# Substitutions in a minibinder against a bacterial 4Fe-4S ferredoxin-type domain-containing protein

Target, a 4Fe-4S ferredoxin-type domain-containing protein: MSLFRSPLRPPGAAAEKDFTRLCVRCGQCVEVCPHQCLELMGGFGRERRTPRVTPRRAPCRLCMKCPPACPSGALDPSITDMHRAGMGRAYILRDRCHNYTDGTICMTCYDRCPLRGKAVVLSGGITPAVTTACVGCGVCEYVCPVKAVEVLPASAPGVPPTAAPTLKVPGGGA

Starting binder: MSKEEYEEKKKKFKKALERNWEKKFGISPKNKSELINEITNRISRIYGAQEEFNEEYIEKVAKEIIDLLKEELSQ

Predicted structure:
Amino acid sequence: MSLFRSPLRPPGAAAEKDFTRLCVRCGQCVEVCPHQCLELMGGFGRERRTPRVTPRRAPCRLCMKCPPACPSGALDPSITDMHRAGMGRAYILRDRCHNYTDGTICMTCYDRCPLRGKAVVLSGGITPAVTTACVGCGVCEYVCPVKAVEVLPASAPGVPPTAAPTLKVPGGGA
Amino acid sequence: MSKEEYEEKKKKFKKALERNWEKKFGISPKNKSELINEITNRISRIYGAQEEFNEEYIEKVAKEIIDLLKEELSQ
């Protein structure tokens, strides 16, 4: 069932219906990625030779080098802020996460999140919760010791757009 | 979320899928119960623990999934 197999695209990707049309399958995004998190898809069809991230193999580290390298606009070159990467969103599975299965306190996904405090917060001060500020980079899926995190691409049904980053109130506010 | 609230949301999601299937394809999804259950279980497992998975989101997600299914089956 391909319904839930939409690929996780690099930062700044156009909507999936436009992405496969715009991508010229040149591999420039793969070449510039310093973390080797991108690979070109195999198989047949519209997705062939288009880039994806597989977080459990190698997550995006949000270096943001790939959008400027894209010659066709399949990755929007103006998306240089990691908070606007817009790749997808992480979801914590209650049937695997130790916080829910046996009450063990685990904060690994919070501790390792590049956007911790924004994309992943501590509910009740101890339990990680993913917020709408999540950009779907996949680090939390990669580091979870019990595979309790699943990142869905922005194109998946029901995945909300990433919320604009919350700006901190300047220091005069209390 | 209590187990009872979770199971109620899961049932509401399944019914939303069935309603949207009938709207989109014009027929009851009786012959597709295995597929409907498979989608229900996967979506509930992923979204069911989220606070935002309320009745509005349930209907939105169900509609989006049925729209995607129609596109893939209409080849």

All structures and binding effects here are model predictions, not experimental findings.

## Step 1: V61T + E71K

In the binder's third helix, V61 grazed target G158, and E71 had no steady contact. Predicted affinity rose, and the variant became the working design. T61 packed against target P157 and G158, where a small polar side chain may suit the loop backbone. K71 lay near the like-charged target R46, and the two effects were not separated here.

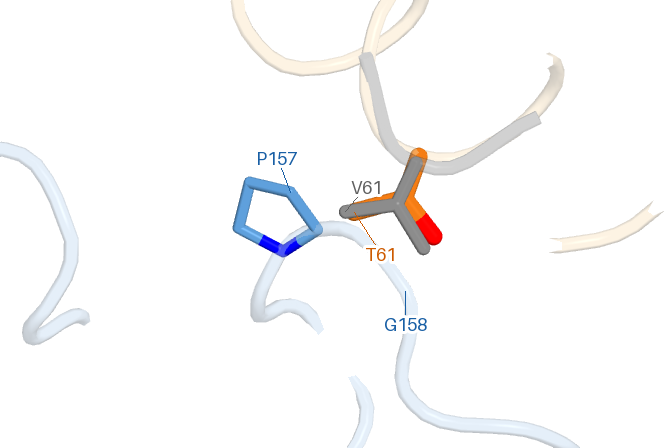
V61T beside target P157 and G158, with the old side chain gray, the new one orange and target residues blue. These views use one predicted model apiece and draw its polar contacts as dashes; the discussion ignores those that don't recur across predictions.

## Step 2: E64N + L68F

E64 packed on target P157 and hydrogen-bonded to the G158 backbone, while L68, a turn along, brushed P157. The variant was predicted to bind far worse and was dropped. It had no reliable pose, but asparagine may have been too short for the hydrogen bond, or phenylalanine too bulky.

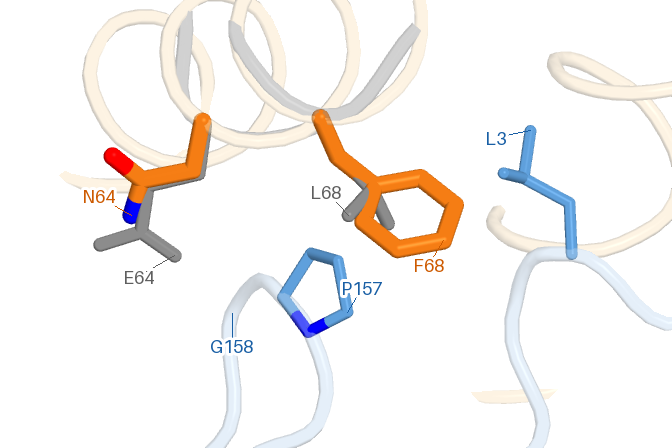
E64N + L68F laid onto the earlier pose, with target L3, P157 and G158.

## Step 3: E52D

Binder loop residue E52 formed a salt bridge with target R89. Aspartate was superior by the score and was carried forward. It kept the bridge, and binder Y57 gained packing on target G158, though some packing elsewhere was lost. The shorter side chain may have held the same charge pair with less flexibility.

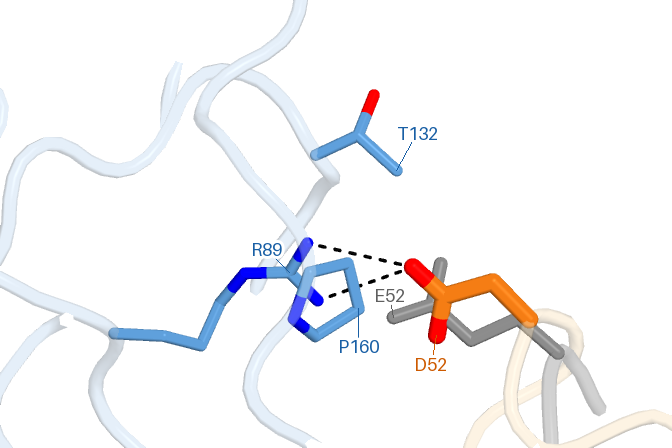
E52D with target R89, T132 and P160.

## Step 4: D52F

An aromatic ring replaced the aspartate paired with target R89. Predicted affinity fell sharply, and D52 stayed. No dependable pose emerged, but phenylalanine cannot form a salt bridge, which probably mattered.

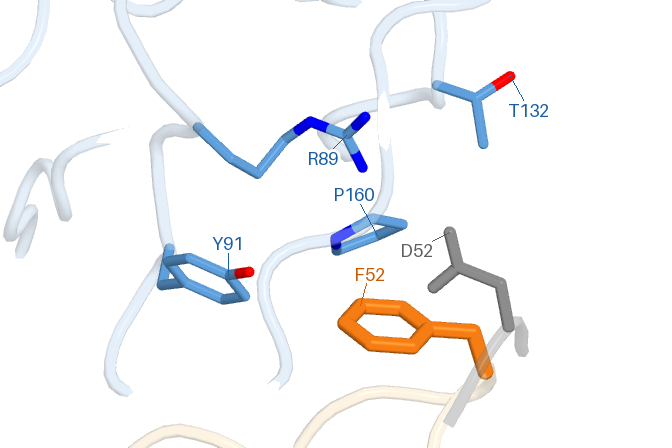
D52F with target R89, Y91, T132 and P160.

## Step 5: R42E + D52E

R42, in the second helix, packed on target F4 and paired with E150, while D52 paired with target R89. The variant was far inferior by the score and was discarded. E42 still touched F4 but faced a like charge in E150, and binder R45 switched its salt bridge from target D95 to E150. E52 retained its bridge but undid the gain-giving change of step 3, so either substitution could have contributed.

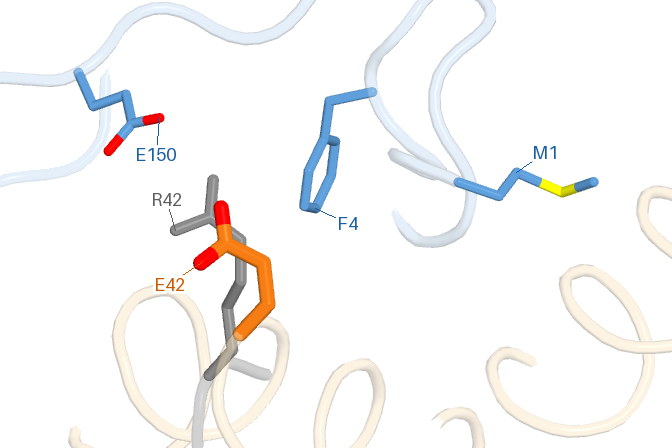
R42E with target M1, F4 and E150.

## Step 6: I39H + R42E

I39 rested on target L3, a helical turn from R42 and its contacts with target F4 and E150. The pair was predicted to bind much worse and was not kept. Both new residues retained the packing, but the E150 bridge disappeared and binder R45 left target L93. Polar histidine may also have been a poorer partner for leucine.

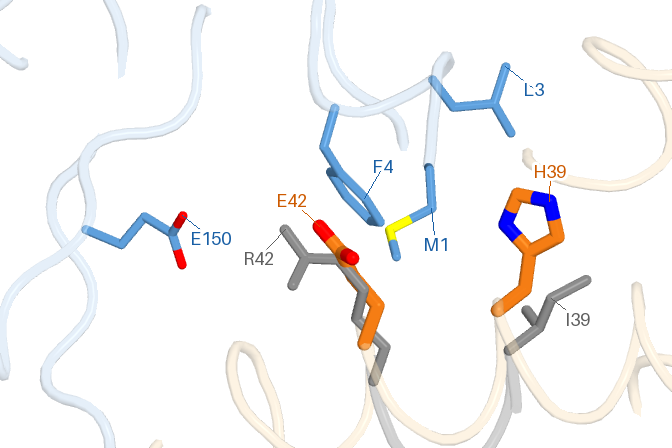
I39H + R42E with target M1, L3, F4 and E150.

## Step 7: M1Q

The binder's N-terminal methionine had no steady target contact. With glutamine, predicted affinity fell steeply, so M1 remained. Q1 only skimmed target R94, and the contacts did not explain the loss.

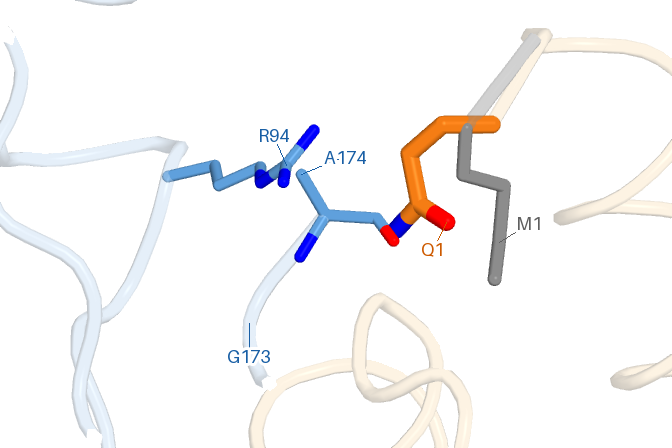
M1Q with target R94, G173 and A174.

## Step 8: R42E + A49Y

R42 contacted target F4 and E150, and A49, in the loop after the second helix, packed on target R94. This variant was predicted to bind better and became the working design. Y49 also packed on R94, plausibly offering the arginine a broader surface. E42 lost the F4 packing and sat near the like-charged E150, so tyrosine seemed the likelier source of the gain, though neither substitution was tested alone.

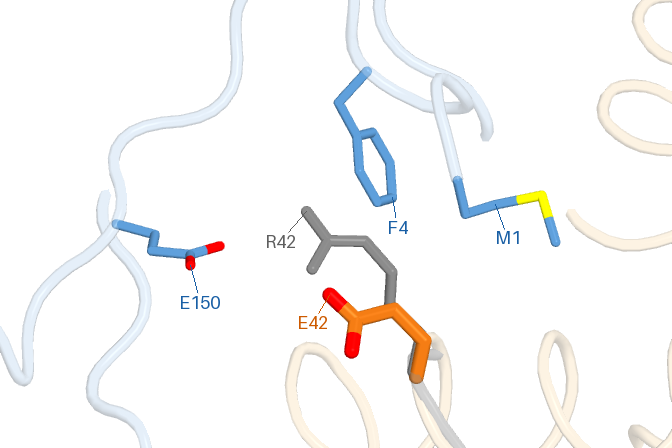
R42E with target M1, F4 and E150.

## Step 9: I39H + D52E

I39 packed on target L3, and D52 bridged to target R89. By the score, the combination was far inferior, and it was set aside. H39 scarcely reached L3, E52 kept its bridge, and binder R45 traded target D95 for E150. Both substitutions had appeared in earlier losses, leaving their shares unresolved.

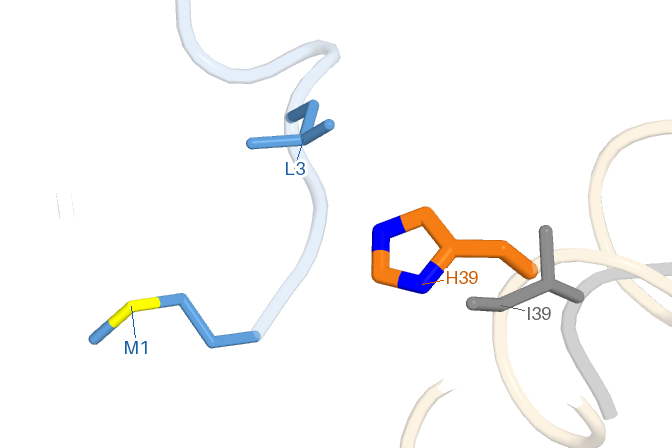
I39H with target M1 and L3.

## Step 10: Q50E

Q50, in the binder loop, lay against target Y91. A large fall in predicted affinity followed, and Q50 was retained. The pose was too uncertain to interpret. Glutamate has nearly the same shape, so a charge beside the ring, or the loss of the amide's hydrogen-bond donor, was a plausible cause.

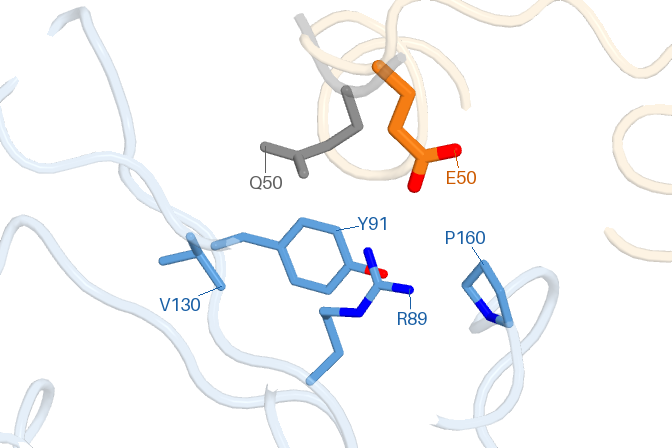
Q50E laid onto the earlier pose, with target R89, Y91, V130 and P160.

## Step 11: M1I + Y57F

Binder M1 now grazed target R94, and Y57, in the third helix, packed on target G158 and P160. The variant was predicted to bind worse and was dropped. I1 made no steady contact, F57 kept only G158, and binder R45 moved from target D95 to E150. The tyrosine hydroxyl may have helped reach P160, although the change at position 1 could also have mattered.

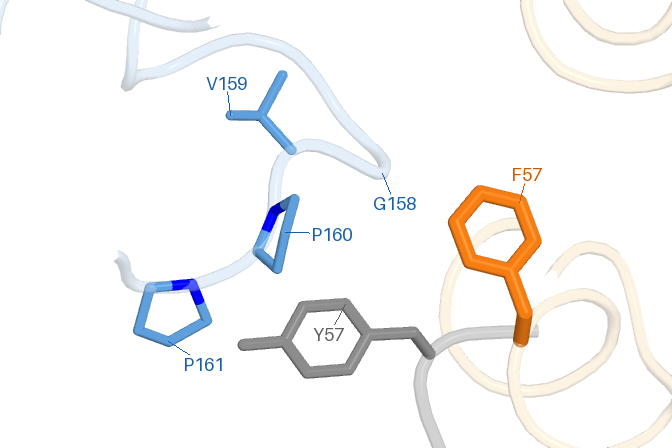
Y57F with target G158, V159, P160 and P161.

## Step 12: L73M

L73, near the end of the third helix, had no lasting contact with the target. Predicted affinity was essentially unchanged, and leucine stayed. M73 made no lasting contact either, consistent with a conservative swap outside the interface.

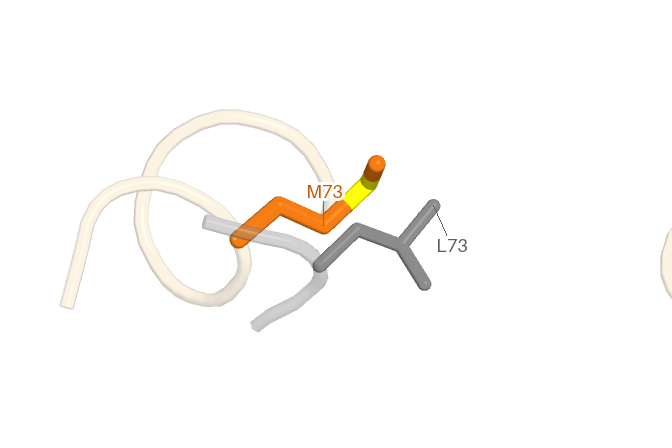
L73M, with no target residue close enough to be drawn.

## Step 13: Q50W + D52E

Q50 packed on target Y91, and D52 paired with target R89. Together the substitutions were predicted to bind far worse, and neither was kept. W50 only brushed target Y91 and P160, while E52 lost steady contact altogether. The bulky indole may have displaced the loop, compounding the cost of glutamate.

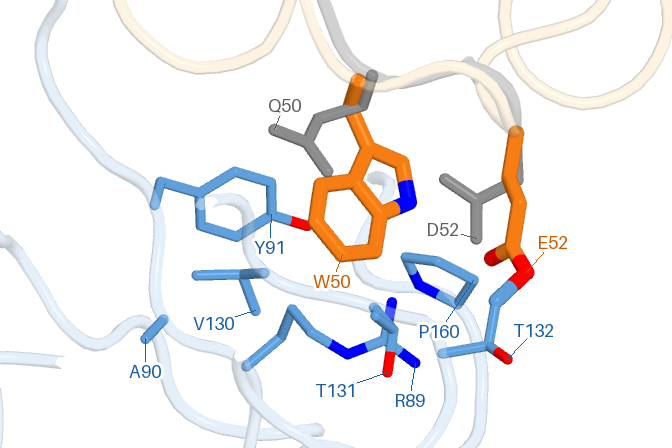
Q50W + D52E with target R89, A90, Y91, V130, T131, T132 and P160.

## Step 14: Y49D + K70E

Y49 lay on target R94, whereas K70, in the third helix, had no steady contact. The result was inferior by the score and was discarded. D49 kept some packing and added a salt bridge to R94, but binder R45 exchanged target D95 for E150. An exposed charge pair may have been worth less than the ring, though E70, still out of contact, could not be excluded.

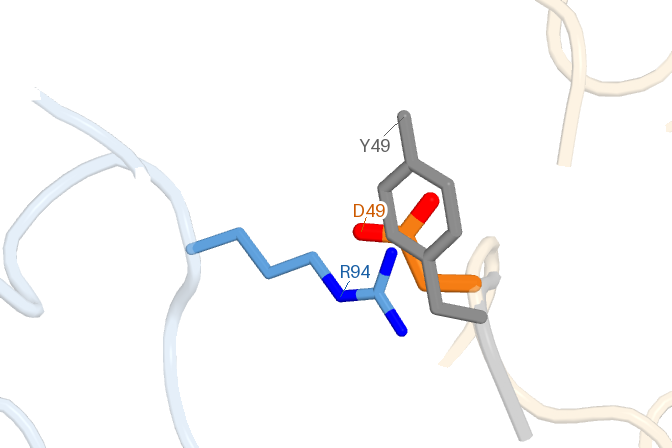
Y49D with target R94.

## Step 15: T61V

T61 packed on target P157 and G158. Restoring valine made predicted affinity fall sharply, so threonine stayed. V61 merely grazed G158, and binder R45 lost target D95. This reversal isolated the value of threonine, whose hydroxyl probably suited the loop better than a methyl group did.

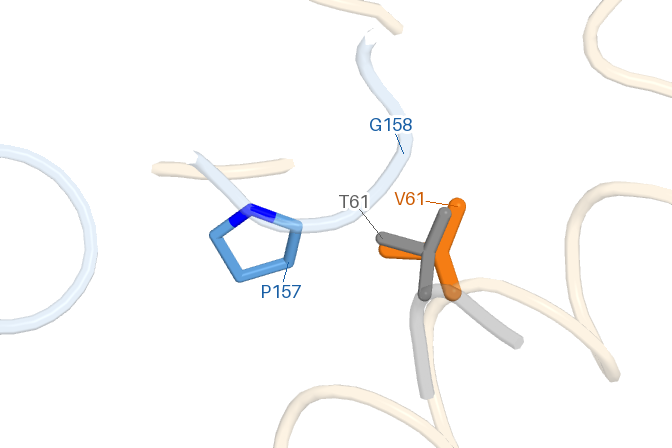
T61V with target P157 and G158.

## Step 16: I46F + Y47Q

In the second helix, I46 packed on target F4 and Y91. Y47 touched target Y91, L152 and G158 and hydrogen-bonded to the P157 backbone. The variant was predicted to bind worse and was not adopted. F46 reached further, adding target L93, E150 and L152, while Q47 hydrogen-bonded to target Y91 and the G158 backbone. These new contacts may not have repaid the loss of the tyrosine ring.

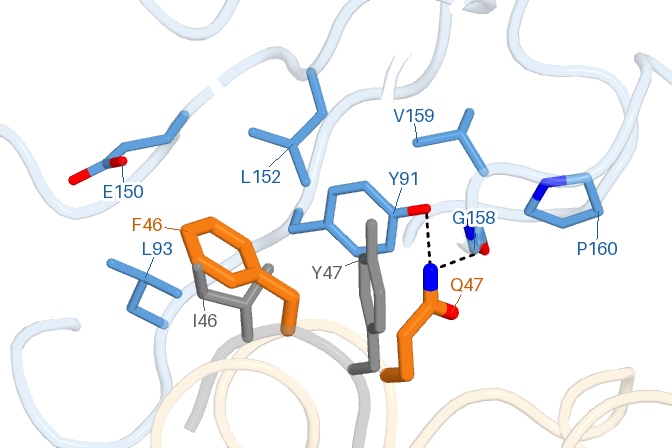
I46F + Y47Q with target Y91, L93, E150, L152, G158, V159 and P160.

## Step 17: Y49K + E64I

Y49 rested on target R94, and E64 engaged target P157 and the G158 backbone. Predicted affinity fell a long way, and the working design stood. No trustworthy pose was obtained. Lysine could have repelled R94, and isoleucine's side chain cannot hydrogen-bond, so either might have been responsible.

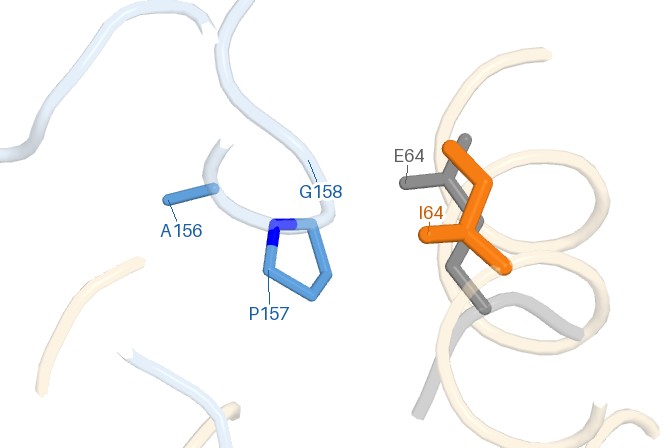
E64I with target A156, P157 and G158.

## Step 18: Y49G

Glycine replaced the tyrosine that packed on target R94. This was inferior by the score, and Y49 was retained. G49 hardly touched R94, and binder R45 again swapped target D95 for E150. The loss supported a role for the ring, although glycine may also have loosened the loop.

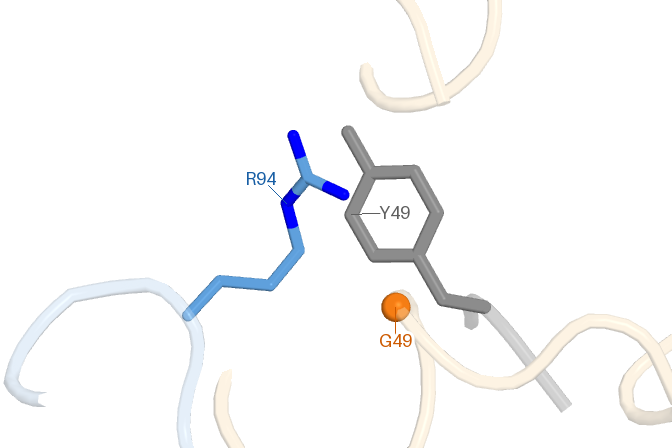
Y49G with target R94.

## The final design and what the target favors

The best design came from step 8 and carried R42E + A49Y + E52D + V61T + E71K. It was predicted to bind far better than the start, with a confidently modelled interface.

Final binder: MSKEEYEEKKKKFKKALERNWEKKFGISPKNKSELINEITNEISRIYGYQEDFNEEYIEKTAKEIIDLLKKELSQ

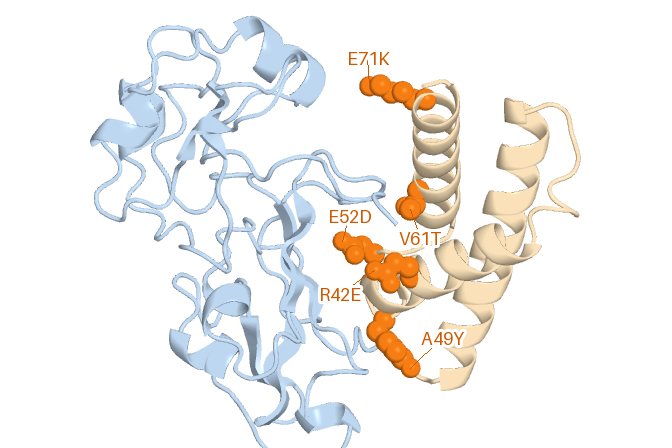
The final complex, with the target pale blue, the binder pale orange and side chains that differ from the start as orange spheres.

The predictions favored a second helix that laid nonpolar side chains on the target's N-terminus and strands: binder L35 on target M1, I39 on L3, I43 on F4, and I46 and Y47 around Y91. Binder R45 paired with target D95, and every variant that traded this bridge for one with target E150 scored worse, though cause was not established. E42 was tolerated beside E150 but never shown to help.

In the binder loop, the predictions favored tyrosine at 49 against target R94, neutral glutamine at 50 against Y91, and a short acid at 52 for R89. Along the target's P157 to P160 loop, they favored binder Y57, a small polar T61, and E64 with its hydrogen bond to the target backbone.

The clearest things to avoid were glutamate at 50, glutamate or phenylalanine at 52, valine at 61, glycine at 49 and, for unexplained reasons, glutamine at 1. Histidine at 39 and replacements at 64 also fared badly, but only in combinations. An extra salt bridge or wider packing did not by itself guarantee higher predicted affinity.